A tryptophan, followed in the same loop by two prolines, was the most distinctive residue of this site on a PLAT/LH2 domain-containing protein from an unclassified Polyangium. Beside that loop lay strands bearing isoleucines, arginines and a tyrosine.

Target sequence, possibly one domain of the protein: MARDYLISARTCSVEDADNDDSYIYLTINGSTGRLNNHHLHSPSRDDFETGATDVYRINAPNLGTIRNMIVRISGNDGWCFEWIKVTDVATGANWRVTYNAFIDGDSEWPPIVYCPLEGRHEGVCSAQ

Starting minibinder, 91 residues: DEIFERLLKLFEEFLKRLRERAKKGSITKEELKEEFRNLFILLFEAFVEKVDKDFHEDYEEFFKIFKKLYRKEYKEIWKEYFKEKEEEEEQ

The two are predicted to dock like this:
């Protein structure tokens, strides 16, 4: 059964933290469903400005308990994010993952950040 | 698991092609970077489409295996390609 979620993403306050020229994709894997490669974008505003919190309302399959999140960037521009939080609108349940680092197109590493939760409501992301 | 074996085979096939292009000088540093990033994304997308078990354990296993392979093989090709290009350009 489809459900509404709020996705909140906080961009770091450091120099060059914003993302201008690349696409940010979020995958959320839950116990009952998955949001796959969702493009975080608002047509009505600039996304991911330095120090900003962007909020997206989405409709997705029921994700149940969120097991992990995966952040992927397309292109060579970077993005520094502090945290991403997913909130189930109907219940208020939420899950937050923290990175406090850049994801970018560095030539030696894939542009994927893995954020395990394992049933917890707070998790820490890994660049590798 | 059977999916990891298939993904490893795909990785090896693409890696062989990239090594041949790098040896021939028919790929630039920037193209190699992009090809490796695209390869990893393709492997990840194939993994996500096929995983149907305990999601966390499968994701941890995928990243454990393929991040190590990515880092090792990319650095080896870069070292071989960069060294050969550097020596040729200096002469």

All structures and binding outcomes described here are computational predictions, not experimental measurements.

The starting design, the first to serve as the current lead, faced the target with its second and third helices and the loop between them. Every replacement was made in the binder, on the lead of the time.

Step 1 combined Phe40 to Trp in helix 2 with Tyr70 to Arg in helix 3. Phe40 had rested on the target's Pro110 and Ile112, and Tyr70 on its Glu108, Trp109 and Pro110. The variant scored level with the current lead and was not kept. Trp40 lay against the target's Pro111, Ile112 and Gln128, and both new residues hydrogen-bonded to the Gln128 backbone, perhaps offsetting the tyrosine's lost packing.

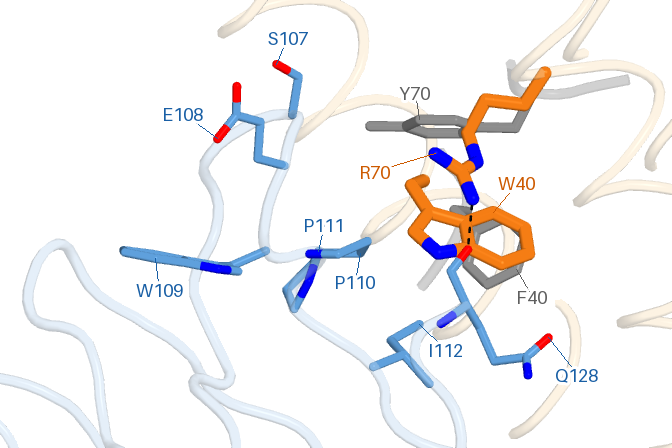
Phe40 to Trp and Tyr70 to Arg near target Trp109, Pro110, Ile112 and Gln128, with old side chains gray, new ones orange and target residues blue. Each close-up shows one of several predicted models, with close polar atoms joined by dashes; the text goes by what most predictions agree on, which may be fewer bonds.

Step 2 made Arg37 to Phe and Tyr74 to Asp. Arg37, in helix 2, had hydrogen-bonded to the backbone of the target's Gly75 and Gly105 and touched Pro111; Tyr74, in helix 3, had leaned on Glu108. The pair scored below the lead, with no reliable binding position. Either could have been responsible: phenylalanine cannot donate those hydrogen bonds, and aspartate would bring negative charge toward a glutamate.

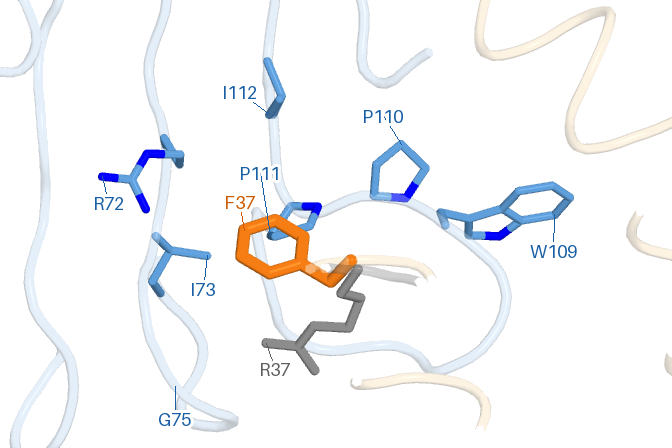
Arg37 to Phe, overlaid on the earlier pose, with target Arg72, Gly75 and Pro111.

In step 3, Phe44 to Tyr altered a helix 2 ring seated on the target's Ile70 and Ile112, while Phe55 to Asp altered a loop residue without lasting target contact. Together they were predicted to destabilize the complex, and the binder's placement became uncertain. A hydroxyl may have suited the isoleucines poorly, or the loop may have needed its phenylalanine.

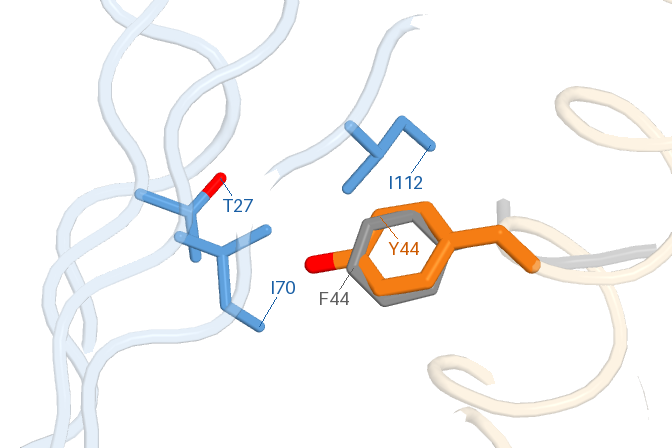
Phe44 to Tyr with target Thr27, Ile70 and Ile112.

Step 4 tested Lys75 to Pro, at a helix 3 position with no consistent target contact. It scored below the lead and could not be placed with confidence. Contacts offered no explanation, though proline may have distorted this stretch of helix.

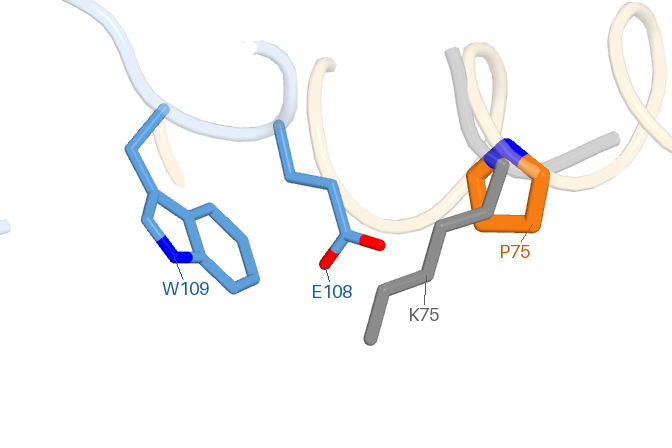
Lys75 to Pro, overlaid on the earlier pose, with target Glu108 and Trp109.

Step 5 joined Lys67 to Pro with Arg71 to Lys, both in helix 3. Lys67 had touched the target's Gln128 and bonded to its backbone, and Arg71 had lain on Trp109. The score was essentially unchanged, so the lead stayed. Pro67 still touched Gln128, while Lys71 kept the Trp109 contact and took over the backbone bond, a plausible compensation.

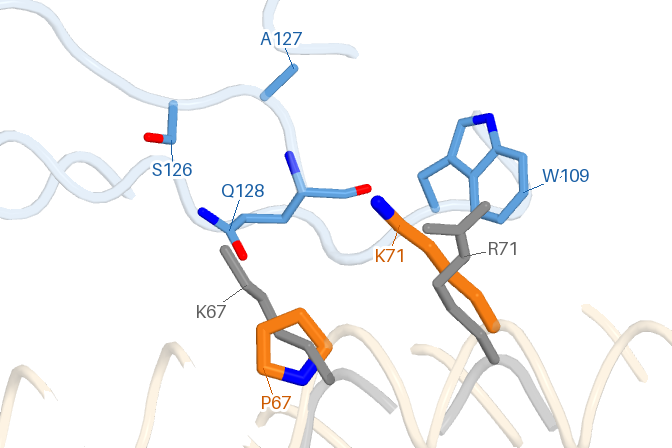
Lys67 to Pro and Arg71 to Lys with target Trp109, Ala127 and Gln128.

Step 6 was Tyr59 to Gln. This helix 3 tyrosine had hydrogen-bonded to the target's Asn29 and sat against Ile70 and Tyr114. The replacement was predicted to destabilize the complex, leaving no trustworthy arrangement. Glutamine can also form hydrogen bonds, so the ring's shape and nonpolar surface were probably what it lacked.

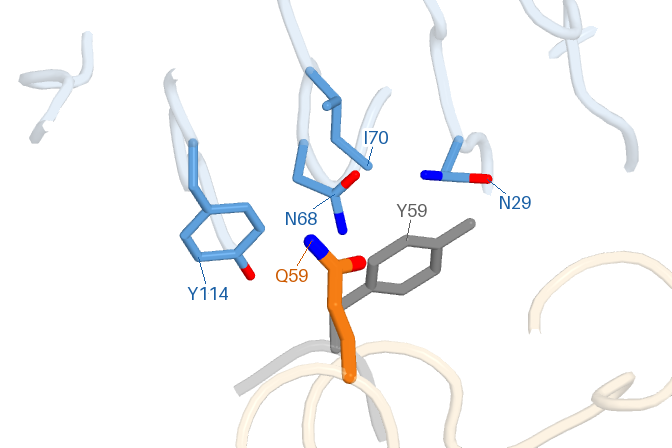
Tyr59 to Gln with target Asn29, Ile70 and Tyr114.

Step 7 paired the same Tyr59 to Gln with Glu45 to Arg, in helix 2, where the glutamate had only grazed the target's Asn37 and Arg72. This also scored below the lead, with the binding position unresolved. The arginine did not rescue the loss of the tyrosine, and its own effect remained unknown.

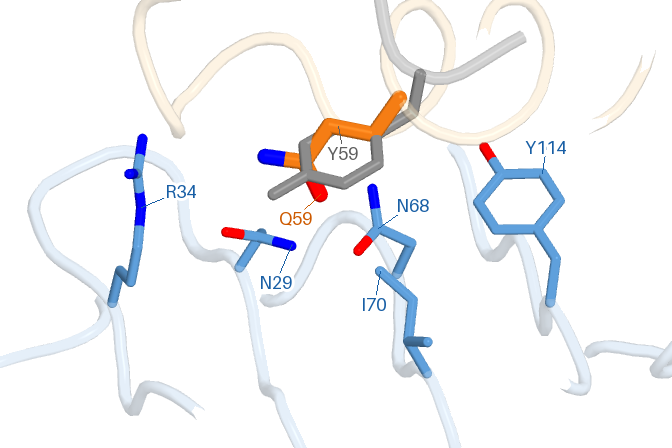
Tyr59 to Gln, overlaid on the earlier pose, with target Asn29, Arg34, Ile70 and Tyr114.

Step 8 introduced Lys53 to Pro in the loop and Lys75 to Arg in helix 3; neither lysine had held a steady target contact. The variant scored above the current lead and replaced it. Pro53 settled against the target's Asn29 and Arg67, while Arg75 merely brushed Glu108. Proline may have stiffened the loop as well as adding contact, but neither replacement was tested alone.

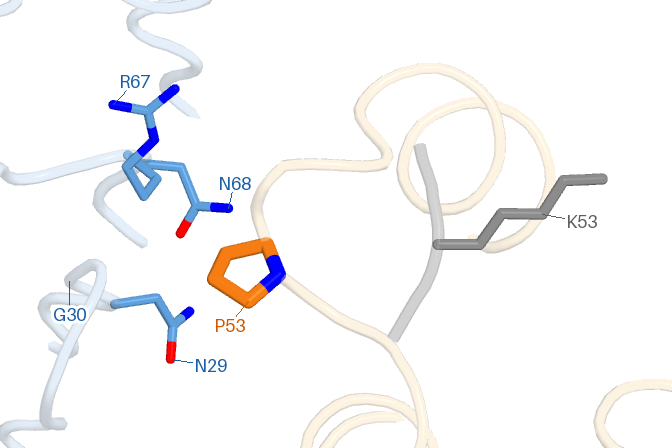
Lys53 to Pro, with the old binder overlaid on the new pose, beside target Asn29 and Arg67.

Step 9 tried Glu45 to Thr, at a residue that now hydrogen-bonded to the target's Asn37. It scored below the lead. Thr45 made only glancing contact with the target's Arg34, and the binder's Arg37 lost its bonds to the Gly75 and Gly105 backbone. Threonine was probably too short to reach the asparagine.

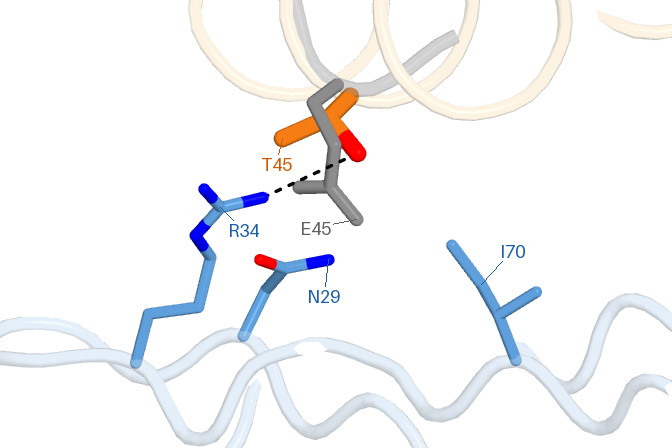
Glu45 to Thr, with the old binder overlaid on the new pose, beside target Asn29, Arg34 and Ile70.

In step 10, Glu60 to Arg reversed the charge of a helix 3 residue that had skimmed the target's Tyr114. This was predicted to stabilize the complex and was carried forward. Arg60 formed a salt bridge with the target's Glu118, which the glutamate had approached in the starting design. That better charge match was the likely benefit, even though the binder's His56 lost its hold on Tyr114.

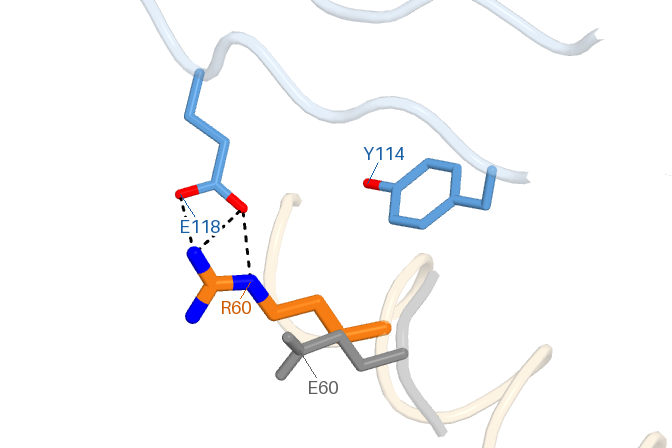
Glu60 to Arg with target Tyr114 and Glu118.

Step 11 made Val48 to Met in helix 2 and His56 to Asp in helix 3. The valine had touched the target's Arg34, and the histidine its Arg67 and Glu118. The variant scored above the lead, and both replacements were kept. Met48 reached the target's Thr27 as well as Arg34, to which its backbone hydrogen-bonded. Asp56 bonded to the target's Tyr114 but sat near the like-charged Glu118. Longer reach or new hydrogen bonds could have explained the gain.

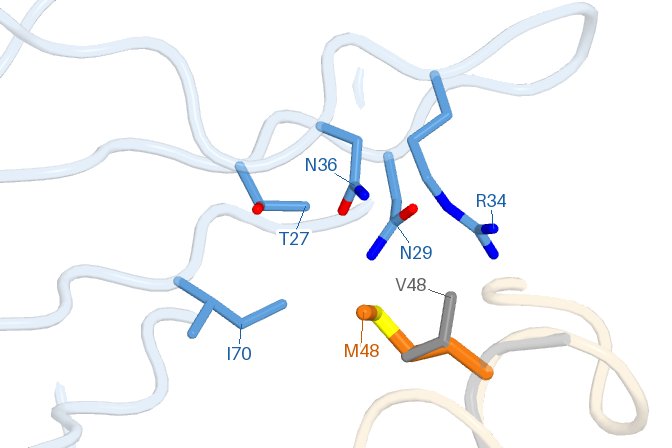
Val48 to Met with target Thr27, Arg34 and Asn36.

Step 12 brought Phe44 to Gln and Tyr70 to Val. Phe44 had covered the target's Ile70, and Tyr70 its Glu108, Trp109 and Pro110. The pair scored far below the lead, and no dependable pose emerged. Removing both rings probably stripped away much nonpolar packing, though their shares could not be separated.

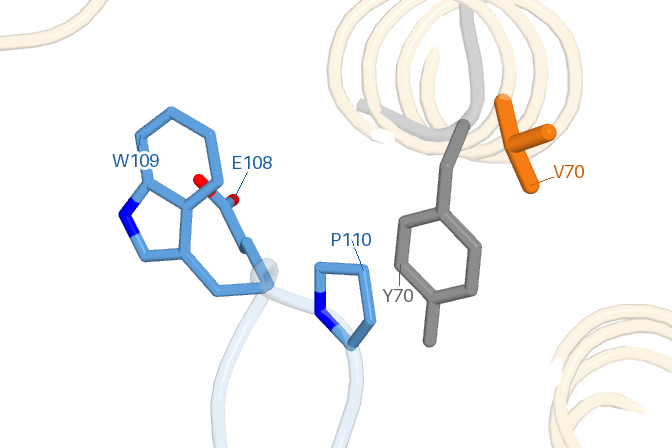
Tyr70 to Val, overlaid on the earlier pose, with target Glu108, Trp109 and Pro110.

Step 13 combined Asp54 to Ala, in the loop, with Arg71 to Met. Asp54 had formed a salt bridge with the target's Arg67; Arg71 now formed one with Glu108 while resting on Trp109. The changes were predicted to destabilize the complex. Ala54 scarcely reached the arginine, and Met71 touched both former partners without a charge. The binder's Asp56 took over the Arg67 bridge, so the lost Glu108 pairing may have mattered more.

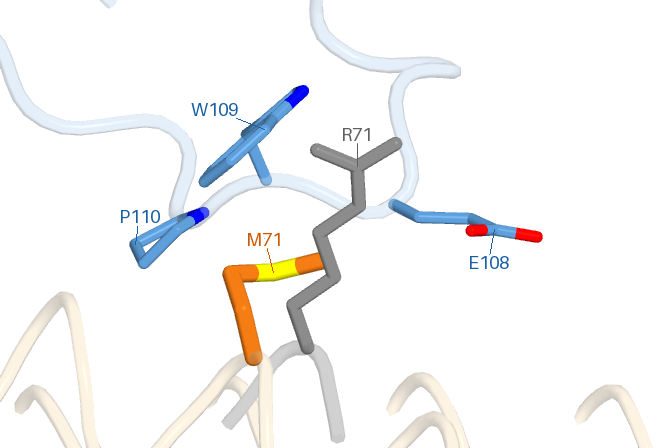
Arg71 to Met with target Glu108, Trp109 and Pro110.

Step 14 made Phe40 to Leu and Glu45 to Met. Phe40 had spanned the target's Pro110 and Ile112, and Glu45 had bonded to its Asn37. The score fell far below the lead's. Leu40 touched the target's Trp109 and Pro110 but no longer Ile112, and Met45 just grazed Asn36. Poorer coverage, the missing hydrogen bond or both may have been responsible.

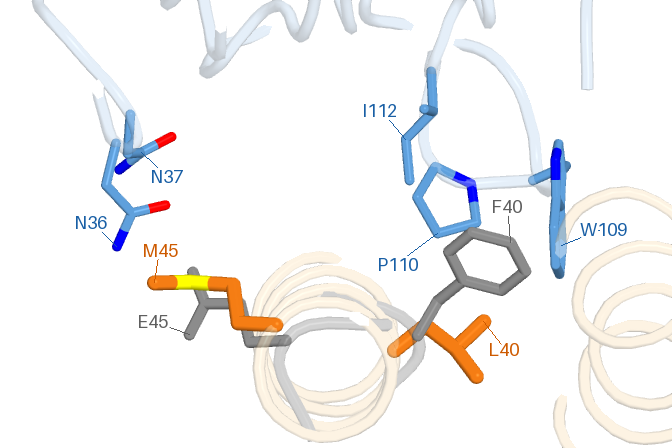
Phe40 to Leu and Glu45 to Met with target Asn36, Asn37, Pro110 and Ile112.

Step 15 tested Pro53 to Tyr with Lys67 to Thr. Pro53 had touched the target's Asn29 and Arg67; Lys67 had lain on Trp109 and Pro110 and bonded to the Ala127 backbone. The variant scored about even with the lead and was set aside. Tyr53 spread along the target from Asn29 to Arg34, bonding to the Thr32 backbone, while Thr67 kept the packing but lost the bond. Gains and losses may have cancelled.

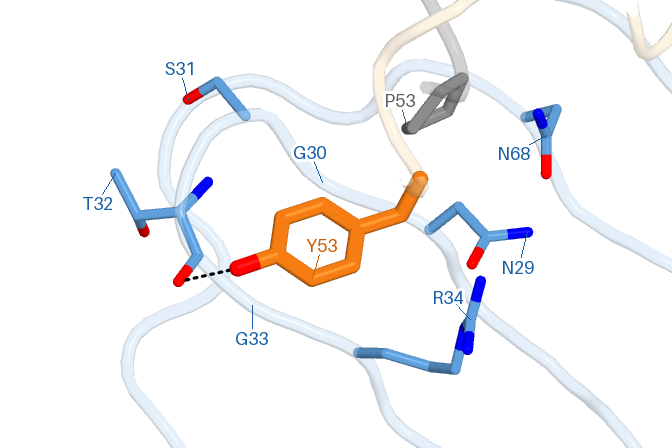
Pro53 to Tyr with target residues Asn29 through Arg34.

Step 16, Arg71 to His, changed only the residue bridging to the target's Glu108 and lying on Trp109. It scored below the lead. His71 retained the tryptophan contact but not the salt bridge. Since lysine had been tolerated and methionine also accompanied a drop, a long, positive side chain seemed preferred.

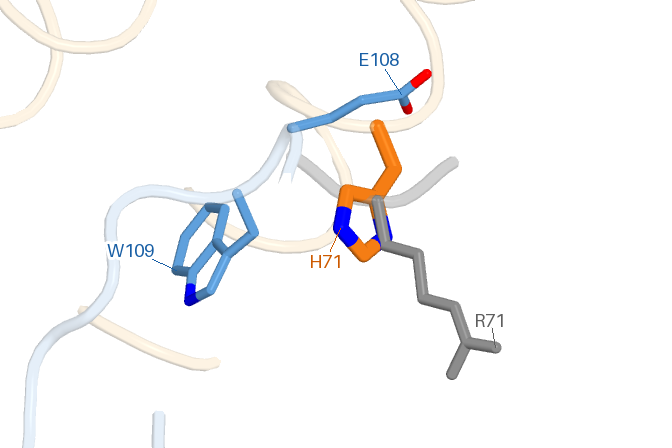
Arg71 to His with target Glu108 and Trp109.

Step 17 paired Glu49 to Asp, in helix 2, with Arg60 to Gln. The old residues had formed salt bridges with the target's Arg34 and Glu118, respectively. The pair was predicted to destabilize the complex. Asp49 preserved its bridge, whereas Gln60 only rested on the target's Tyr114. The lost charge pair was the likelier cause, consistent with step 10.

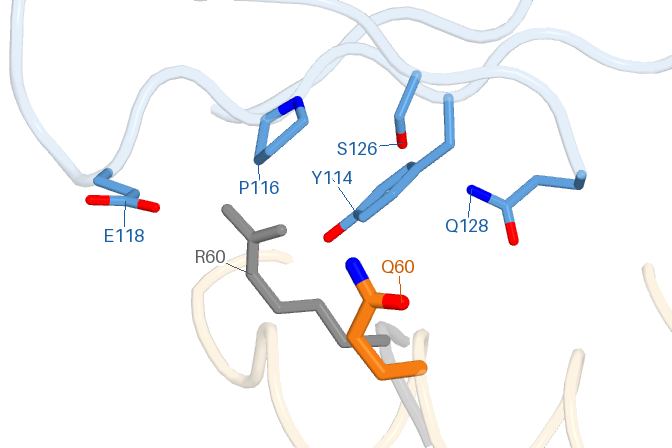
Arg60 to Gln with target Tyr114, Pro116 and Glu118.

Step 18 made Glu34 to Lys, at a helix 2 position without persistent target contact, and Asp54 to Ser, at the residue bridging to the target's Arg67. The variant scored above the current lead and succeeded it. Lys34 stayed clear of the target, and Ser54 only brushed its Gly30, Ser31 and Arg67. The binder's Arg37 exchanged a backbone bond to Gly75 for one to Ser107, but the contacts did not clearly explain the gain.

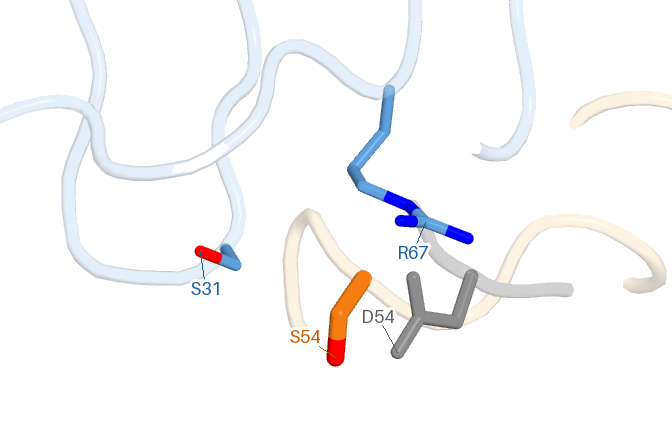
Asp54 to Ser with target Ser31 and Arg67.

Step 19 was Lys33 to Asn, in helix 2. The lysine had formed a salt bridge with the target's Asp106 and touched Ser107 and Glu108. The score barely moved, and the lead stood. Asn33 hardly reached Asp106, but the binder's Glu30 also ceased to crowd that aspartate, so reduced repulsion may have balanced the lost bridge.

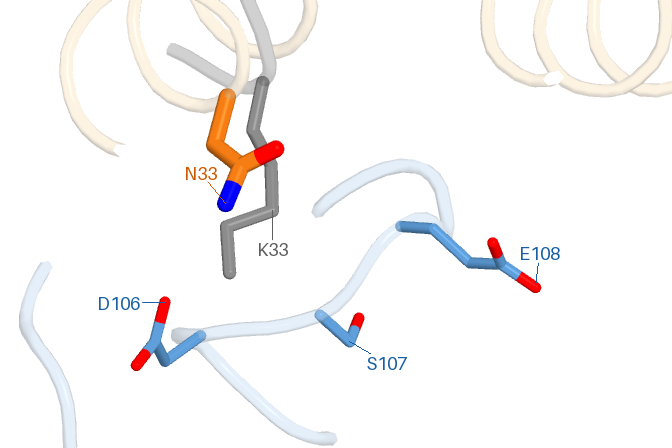
Lys33 to Asn with target Asp106, Ser107 and Glu108.

The best design came from step 18 and scored far above the start, with a confidently predicted interface. It carried Glu34 to Lys, Val48 to Met, Lys53 to Pro, Asp54 to Ser, His56 to Asp, Glu60 to Arg and Lys75 to Arg.

Final sequence: DEIFERLLKLFEEFLKRLRERAKKGSITKEELKKEFRNLFILLFEAFMEKVDPSFDEDYREFFKIFKKLYRKEYREIWKEYFKEKEEEEEQ

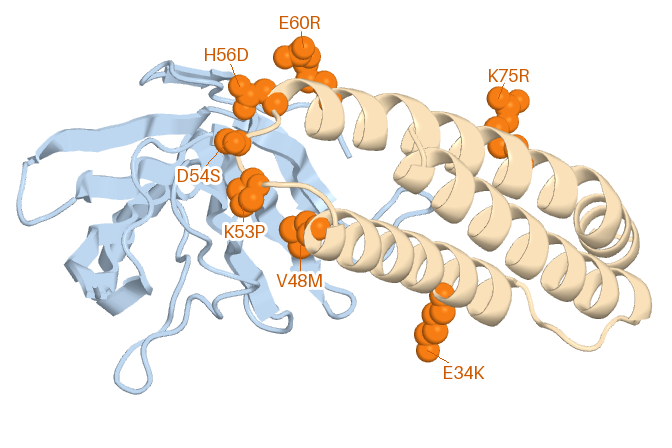
The whole final complex, with the target pale blue, the binder pale orange and side chains that differ from the start as orange spheres.

Overall, the predictions favored aromatic binder residues at 40, 44, 59, 63 and 70, covering the target's Trp109, Pro110, Ile70, Ile112 and Tyr114. Of these, only Tyr59 was tested alone, and Phe63 was never varied. Around them, the predictions favored arginine at 60 for the target's Glu118, a long positive residue at 71 beside Glu108 and Trp109, and glutamate at 45. Arg37, bonded to the target's loop backbone, was also retained. Met48 by the target's Arg34, Pro53 by Asn29 and Asp56 by Arg67 each arrived in a favorable pair, while binder positions 33 and 67 appeared tolerant. The changes to avoid, by these predictions, were trading the central rings for smaller side chains, removing the positive charge at 60 or 71, replacing Glu45 with threonine and placing proline at 75.